Student: What stands out where this 65-residue minibinder meets its target, an interleukin from Xenopus laevis?

Tutor: A target tyrosine, on a loop beside several glutamates. Nothing here is measured in a lab: structures and effects alike are computed predictions.

Student: The target sequence is: MCNLMGQLLKLYYFWIKRICLFLAYNYTVVQMVTTSEEHRLYAIKDNIDYIKKIYVQLNRANYQNSPIMLYTAGQNITDACYKAVLHCYYLEMKTIVEELIVLKAKDTGEQKLLHLEENLNISPTFTQWGDCARCEQFEERTFTVFIKAFEEFIKMLNVKEYNYQDGP

The starting binder, our first parent, is: MRRREFRREKRELALRLYALMIRRFGSDPEKYREARRLIRRFSHSGDKKDYKEDLEEVKDFFRRN

Predicted structure:
């Protein structure tokens, strides 16, 4: 009876140890991935929100009679074209900043655009459209609709990037 | 020509074209929209061949209008 209880305690501790190691491993992996992606996504959102704030202030003053329209991708984007669509969203943000510069805004958001380029991993020489739609083939939408679509596209890319790393 | 210099020259030219668009077409919504479309296409181009073609289209539009 005492020997049987000692055996059961050893099995109990063995299982507890396995569970703890498994949970510690999974916690470490999730924390590492979550922290890195959270920092990147927060930075992207901060970049977009900063430029959005500047644009809303300036648009109210300068574009009341001719609102700026922006090429906005549809919902059904193939995996082969997500980089092309991402470039289009970035290029429209770049256009916003360029127009702010021309209108002599005190803060044009240039630094935030540079950070956005970096955080999105935009290639400055992207030319890989292939069979993908060019930016001007998308419907133009108001700034509010464009920004919402861009933010949702970023969330979608985060999911795809995770699934892409898991393999075929 | 280095790619960094090329990008900088293209950006500077795009800024000048946007300024001209605003000055000349600020009160003409249809021409403003068309000029803006052509300048964005030029600004979005990624290589030197497309750059020259897109720039000529912008120049032709400004000559006509």
């Amino acid at each position: 009876m005492c020997n049987l209880m000692g055996q059961l305690l050893k099995l109990y501790y063995f299982w507890i140890k396995r569970i703890c190691l498994f949970l510690a491993y999974n916690y470490t992996v999730v924390q590492m991935v979550t922290t890195s992606e959270e920092h990147r996504l927060y930075a992207i959102k901060d970049n977009i929100d900063y430029i959005k704030k500047i644009y809303v202030q300036l648009n109210r003053a300068n574009y009341q009679n001719s609102p700026i329209m922006l090429y906005t991708a549809g919902q059904n984007i193939t995996d082969a074209c997500y980089k092309a669509v991402l470039h289009c969203y970035y290029l429209e943000m770049k256009t916003i900043v360029e127009e702010l510069i021309v209108l002599k805004a005190k803060d044009t958001g240039e630094q935030k655009l540079l950070h956005l380029e970096e955080n999105l991993n935009i290639s400055p020489t992207f030319t890989q459209w292939g069979d993908c739609a060019r930016c001007e083939q998308f419907e133009e939408r108001t700034f509010t609709v464009f920004i919402k679509a861009f933010e949702e596209f970023i969330k979608m890319l985060n999911v795809k990037e995770y699934n892409y790393q898991d393999g075929p | 020509m280095r790619r960094r210099e090329f990008r900088r020259e293209k950006r500077e030219l795009a800024l000048r074209l946007y300024a001209l668009m605003i000055r000349r077409f600020g009160s003409d919504p249809e021409k403003y929209r068309e000029a803006r479309r052509l300048i964005r296409r030029f600004s979005h181009s990624g290589d030197k061949k497309d750059y020259k073609e897109d720039l000529e289209e912008v120049k032709d539009f400004f000559r006509r209008n």

With the replacements Arg40Gln and Ser43Trp, would it hold the target more firmly?

Tutor: No, far less firmly, by prediction. In the binder's second helix, Arg40 lies against the target's Tyr71 and Thr95 and forms salt bridges with Glu92 and Glu140, while Ser43 only grazes Lys94 and Glu98. The mutant has no reliable placement. Lost charge or added bulk could be responsible.

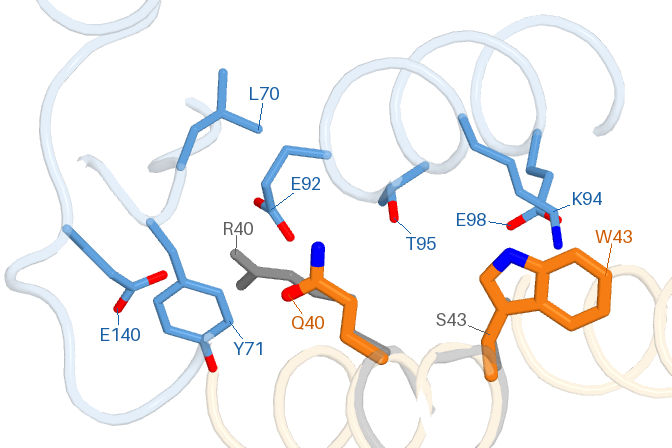
Arg40Gln and Ser43Trp laid onto the parent's pose near Tyr71, Glu92 and Lys94, with old side chains gray, new ones orange and target residues blue. Throughout, dashed lines are the polar contacts of just the one model drawn; the description keeps to bonds found in a majority of the models.

Student: Assuming the Leu15Ala, Arg40Tyr mutant were built, would it beat the parent?

Tutor: Probably not; it is predicted to fall far short, with no convincing docking. Leu15, in the first helix, rests on the target's Glu98 and Ile101. Alanine shortens that reach and tyrosine removes the charge at 40, so either may matter.

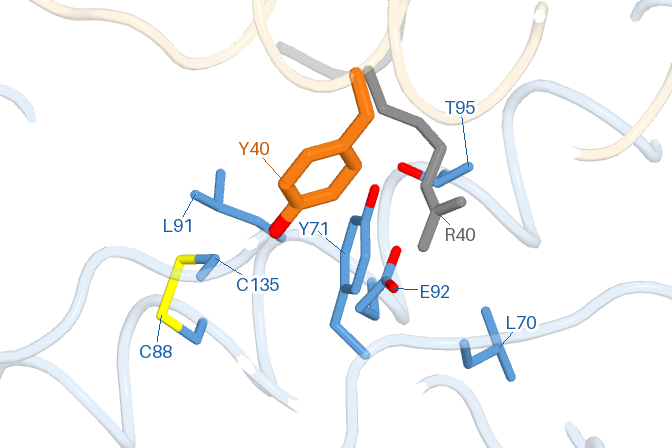
Arg40Tyr near the target's Tyr71, Glu92 and Thr95.

Student: With Arg3Gln and Arg40Lys, would binding suffer?

Tutor: No, predicted binding improves, making this the parent. Gln3, in the first helix, touches the target's Thr125 as arginine does. Lys40 gives up Glu140 but keeps Tyr71, Thr95 and the Glu92 salt bridge, adding a hydrogen bond to the Met69 backbone. A slimmer positive group may fit better, though neither replacement is tested alone.

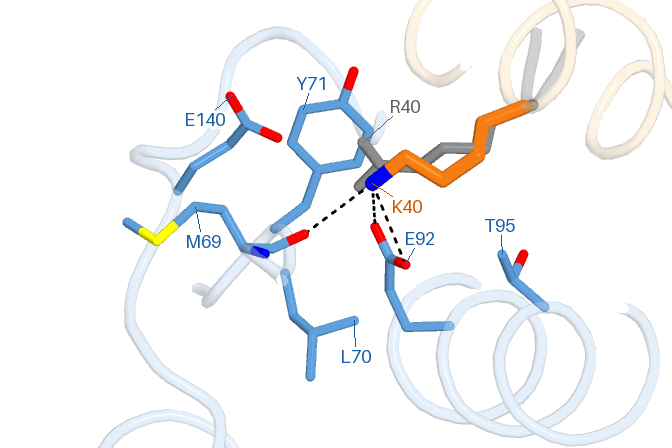
Arg40Lys among the target's Met69, Tyr71 and Glu92.

Student: Would the Ile22Tyr, Arg33Gln mutant bind less well than the parent?

Tutor: No, it is predicted to bind better, and both replacements carry forward. In the first helix, Tyr22 keeps isoleucine's contacts with the target's Val102 and Leu103 and adds packing and a hydrogen bond with Glu99. In the second, Arg33 merely brushes Ser66 and Glu140, whereas Gln33 hydrogen-bonds to the Pro67 backbone. The binder's Arg37 also gains a salt bridge with Glu140, while its Tyr18 leaves Glu98. The added polar contacts plausibly help.

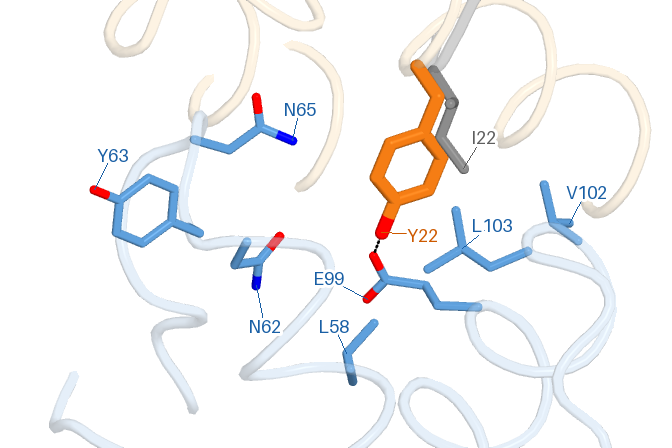
Ile22Tyr beside the target's Glu99, Val102 and Leu103.

Student: Do Arg37Ile and Lys40Ile weaken or strengthen the grip?

Tutor: They greatly weaken the predicted grip, leaving the binder's placement uncertain. These second-helix residues pair with the target's Glu140 and Glu92, respectively. Isoleucine cannot form either salt bridge, which may explain it.

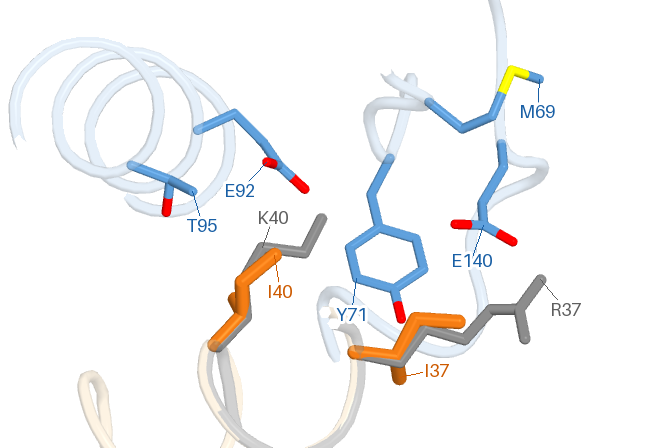
Arg37Ile and Lys40Ile laid onto the parent's pose near the target's Glu92 and Glu140.

Student: Claim: the Leu15Ile, Lys40Met mutant binds better. Agree?

Tutor: Disagree; it is computed to bind far worse, without a dependable pose. Leu15 sits against the target's Glu98 and Val102, where isoleucine's branching might fit poorly. Methionine resembles lysine in shape but offers Glu92 no charge. Every mutant so far with a neutral residue at 40 fares badly, although each carries a second replacement.

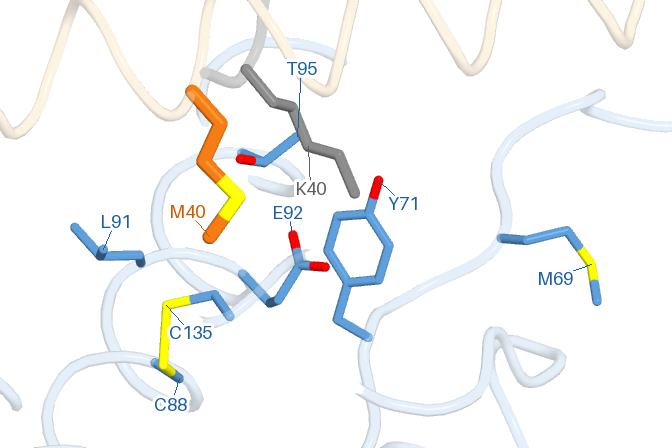
Lys40Met near the target's Tyr71, Glu92 and Thr95.

Student: With Arg36Leu and Lys40Gly, would the binder hold on more firmly?

Tutor: No, far less firmly in the prediction, and it docks differently. Arg36, in the second helix, lies against the target's Ile68, hydrogen-bonds to the Met69 backbone and pairs with Glu99. Leu36 instead meets Gln64 and Pro67, and Gly40 hardly reaches Pro67. Removing both charges seems to unmoor the helix.

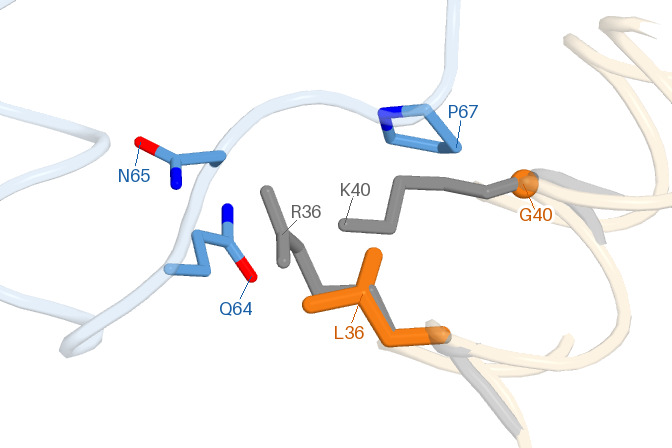
Arg36Leu and Lys40Gly near the target's Gln64, Asn65 and Pro67, with the old binder laid onto the new pose.

Student: Assuming His44Trp were built, would it beat the parent?

Tutor: Most likely, yes; predicted binding improves, and it becomes the parent. His44, in the second helix, touches the target's Leu91 and hydrogen-bonds to its backbone and to Thr95. Tryptophan loses the backbone bond but keeps the rest and spreads onto Tyr71, Glu92 and Cys135. Its larger ring probably covers this patch better. Elsewhere, the binder's Tyr32 gains packing and a hydrogen bond with Asn62, while its Arg7 leaves Pro124 and its Tyr22 leaves Val102.

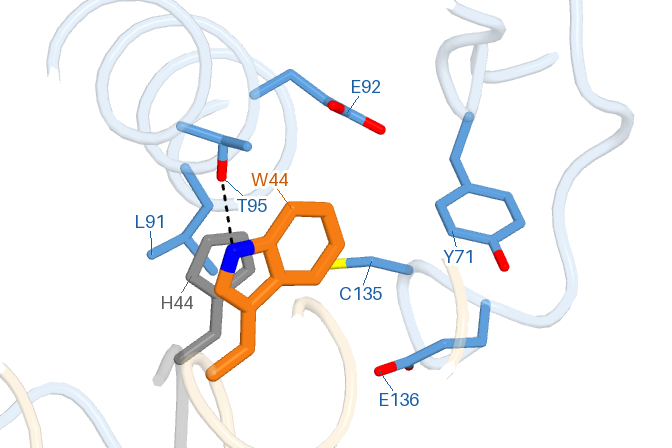
His44Trp among the target's Tyr71, Leu91, Glu92, Thr95 and Cys135.

Student: With Tyr18Leu and Gly46Glu, would binding suffer?

Tutor: No, predicted binding holds steady, so the parent stays. In the first helix, Tyr18 rests on the target's Thr95 and Glu99, and leucine on Glu98 and Glu99. Glu46, in a loop, reaches Thr125, where glycine has no lasting contact. The binder's Tyr32 loses its packing against Asn62. These shifts may be minor or may cancel.

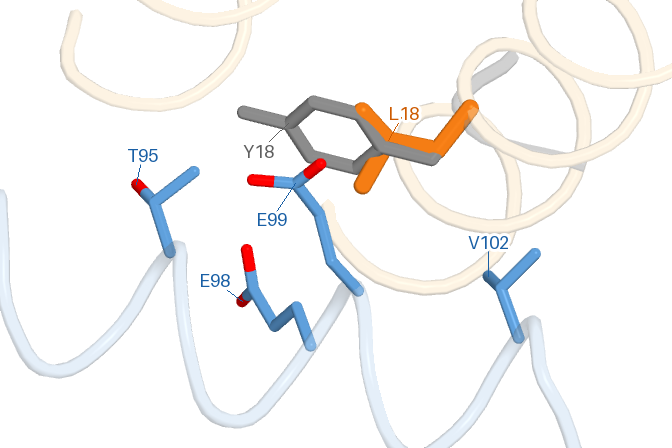
Tyr18Leu near the target's Thr95, Glu98 and Glu99.

Student: Would the Asp47Thr, Lys52Glu mutant bind less well?

Tutor: No, about as well, by prediction. Position 47 is in a loop and 52 in the third helix, and neither holds a contact with the target before or after.

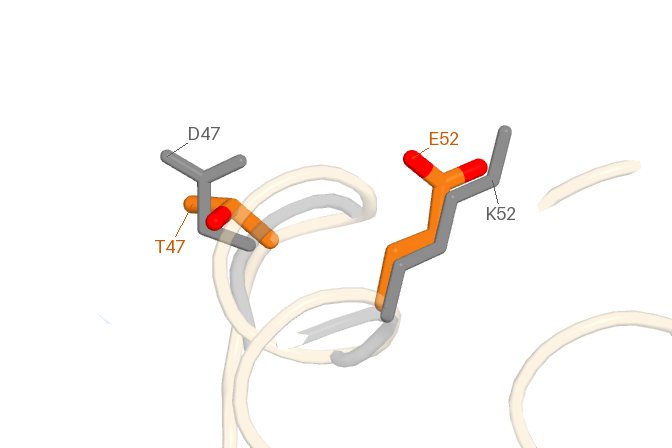
Asp47Thr and Lys52Glu, with no target residue close enough to draw.

Student: Does Arg23Glu weaken or strengthen the grip?

Tutor: Neither; the computed grip is essentially unchanged. This first-helix position has no stable contact with either charge, presumably why reversing it costs nothing.

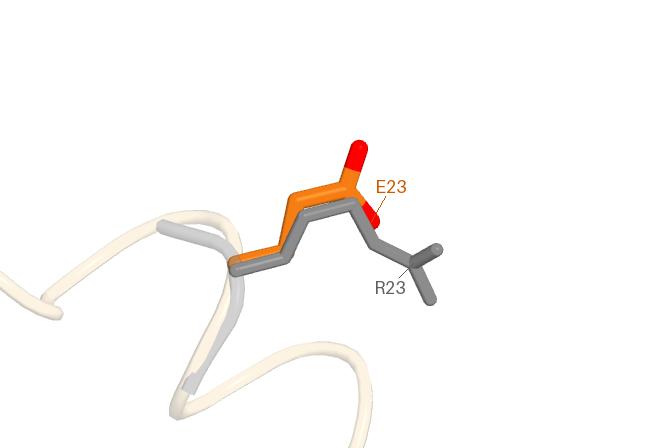
Arg23Glu, with no target residue near enough to show.

Student: Claim: Lys48Glu makes a better binder. Agree?

Tutor: Disagree; it is predicted to be about equal. Neither side chain engages the target from this spot in the third helix.

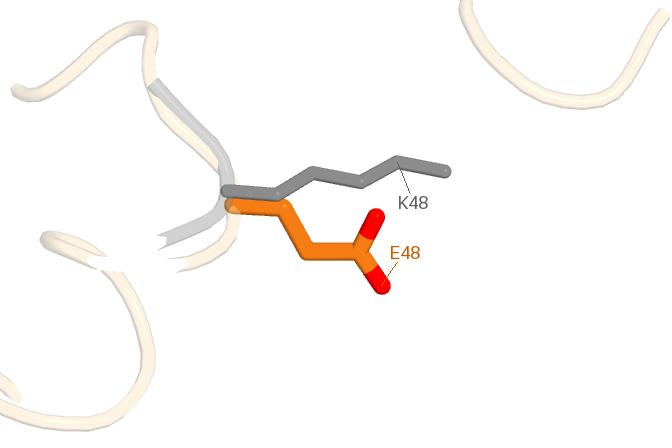
Lys48Glu, with no target residue within drawing range.

Student: With Gly46Glu alone, would the binder hold on more firmly?

Tutor: No, about as firmly, the prediction says. Where glycine makes no sustained contact, glutamate just skims the target's Phe126 and Thr127, apparently too lightly to matter.

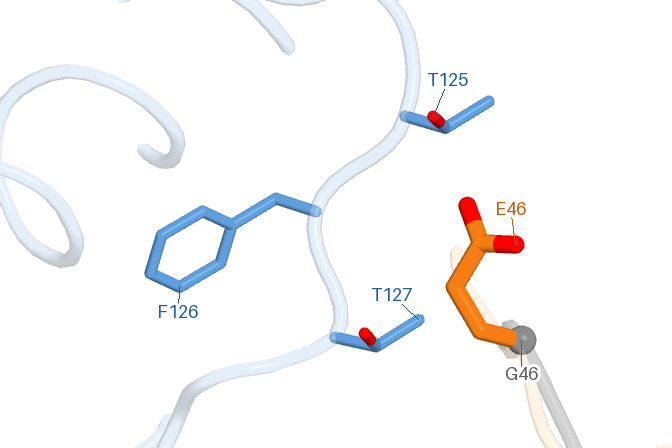
Gly46Glu near the target's Thr125, Phe126 and Thr127.

Student: Assuming Tyr18Leu were built alone, would it beat the parent?

Tutor: Probably not; they are predicted to be even. Leucine again trades the target's Thr95 for Glu98 and keeps Glu99, so the aromatic ring seems dispensable. Both halves of the earlier pair are thus neutral separately.

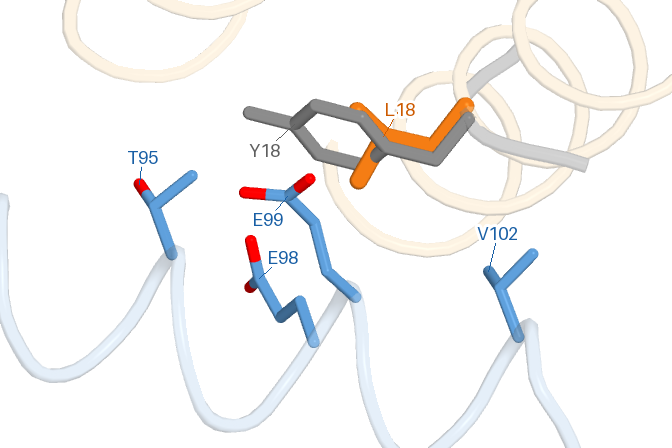
Tyr18Leu beside the target's Thr95, Glu98, Glu99 and Val102.

Student: With Arg36Glu, would binding suffer?

Tutor: Yes, predicted binding suffers badly, and no trustworthy pose emerges. Arginine pairs with the target's Glu99 and donates a hydrogen bond to the Met69 backbone. Glutamate can do neither and probably repels Glu99. This lone replacement shows that position 36 matters in itself.

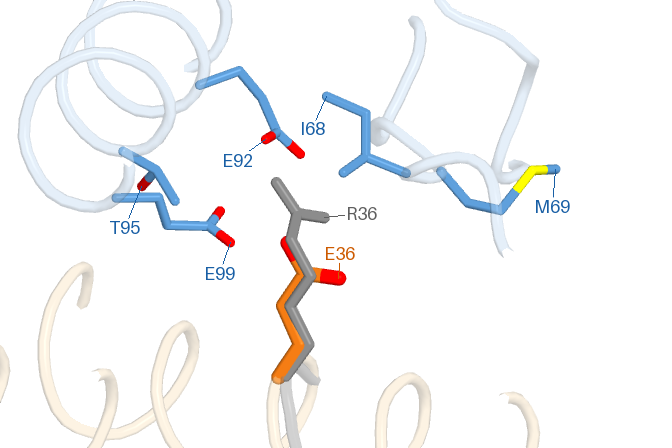
Arg36Glu laid onto the parent's pose near the target's Ile68, Met69 and Glu99.

Student: Would the Arg37Thr, Trp44Gln mutant bind less well?

Tutor: Yes, far less well by prediction. Thr37 loses the salt bridge with the target's Glu140, only grazing it and Tyr71. Gln44 keeps Leu91 and the Thr95 hydrogen bond but gives up Tyr71, Glu92 and Cys135. The binder's Tyr32 also lets go of Asn62. Lost charge and lost coverage may both contribute.

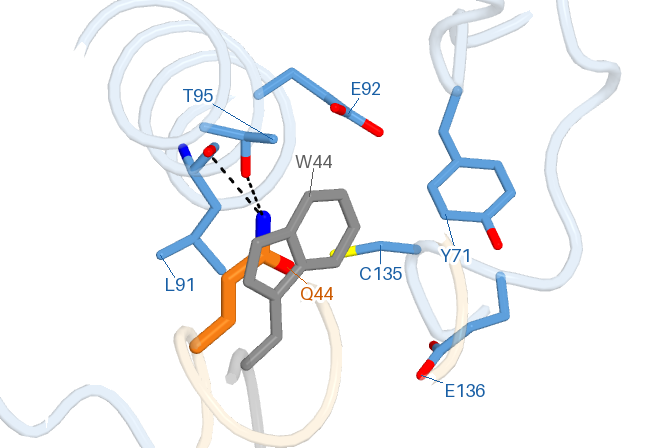
Trp44Gln near the target's Tyr71, Leu91, Thr95 and Cys135.

Student: Which design is best overall?

Tutor: The one carrying Arg3Gln, Ile22Tyr, Arg33Gln, Arg40Lys and His44Trp. It is predicted to bind far better than the start, with a confidently modelled interface.

Its sequence is: MRQREFRREKRELALRLYALMYRRFGSDPEKYQEARRLIKRFSWSGDKKDYKEDLEEVKDFFRRN

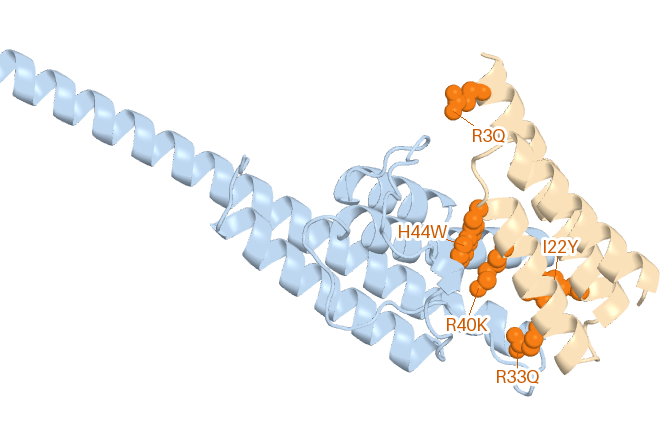
The final complex, target pale blue and binder pale orange, with side chains that differ from the start as orange spheres.

Student: What does this target want from a binder?

Tutor: The predictions favor positive side chains along the second helix, facing the target's glutamates: Arg36 for Glu99, Lys40 for Glu92 and Arg37 for Glu140. Only position 36 is tested alone. They also favor a large aromatic at 44, covering Tyr71, Leu91 and Cys135.

Around that core, the best design has hydrogen bonds from the binder's Tyr22, Tyr32 and Gln33 to the target's Glu99, Asn62 and Pro67 backbone. The binder's Leu15 supplies packing, and its Arg11 pairs with Glu110. Position 18 accepts tyrosine or leucine, and 23, 46, 47, 48 and 52 tolerate the replacements tried.

The predictions argue against an acid at 36 and, from paired replacements, against neutral residues at 36, 37 or 40 or shrinking Trp44 to glutamine.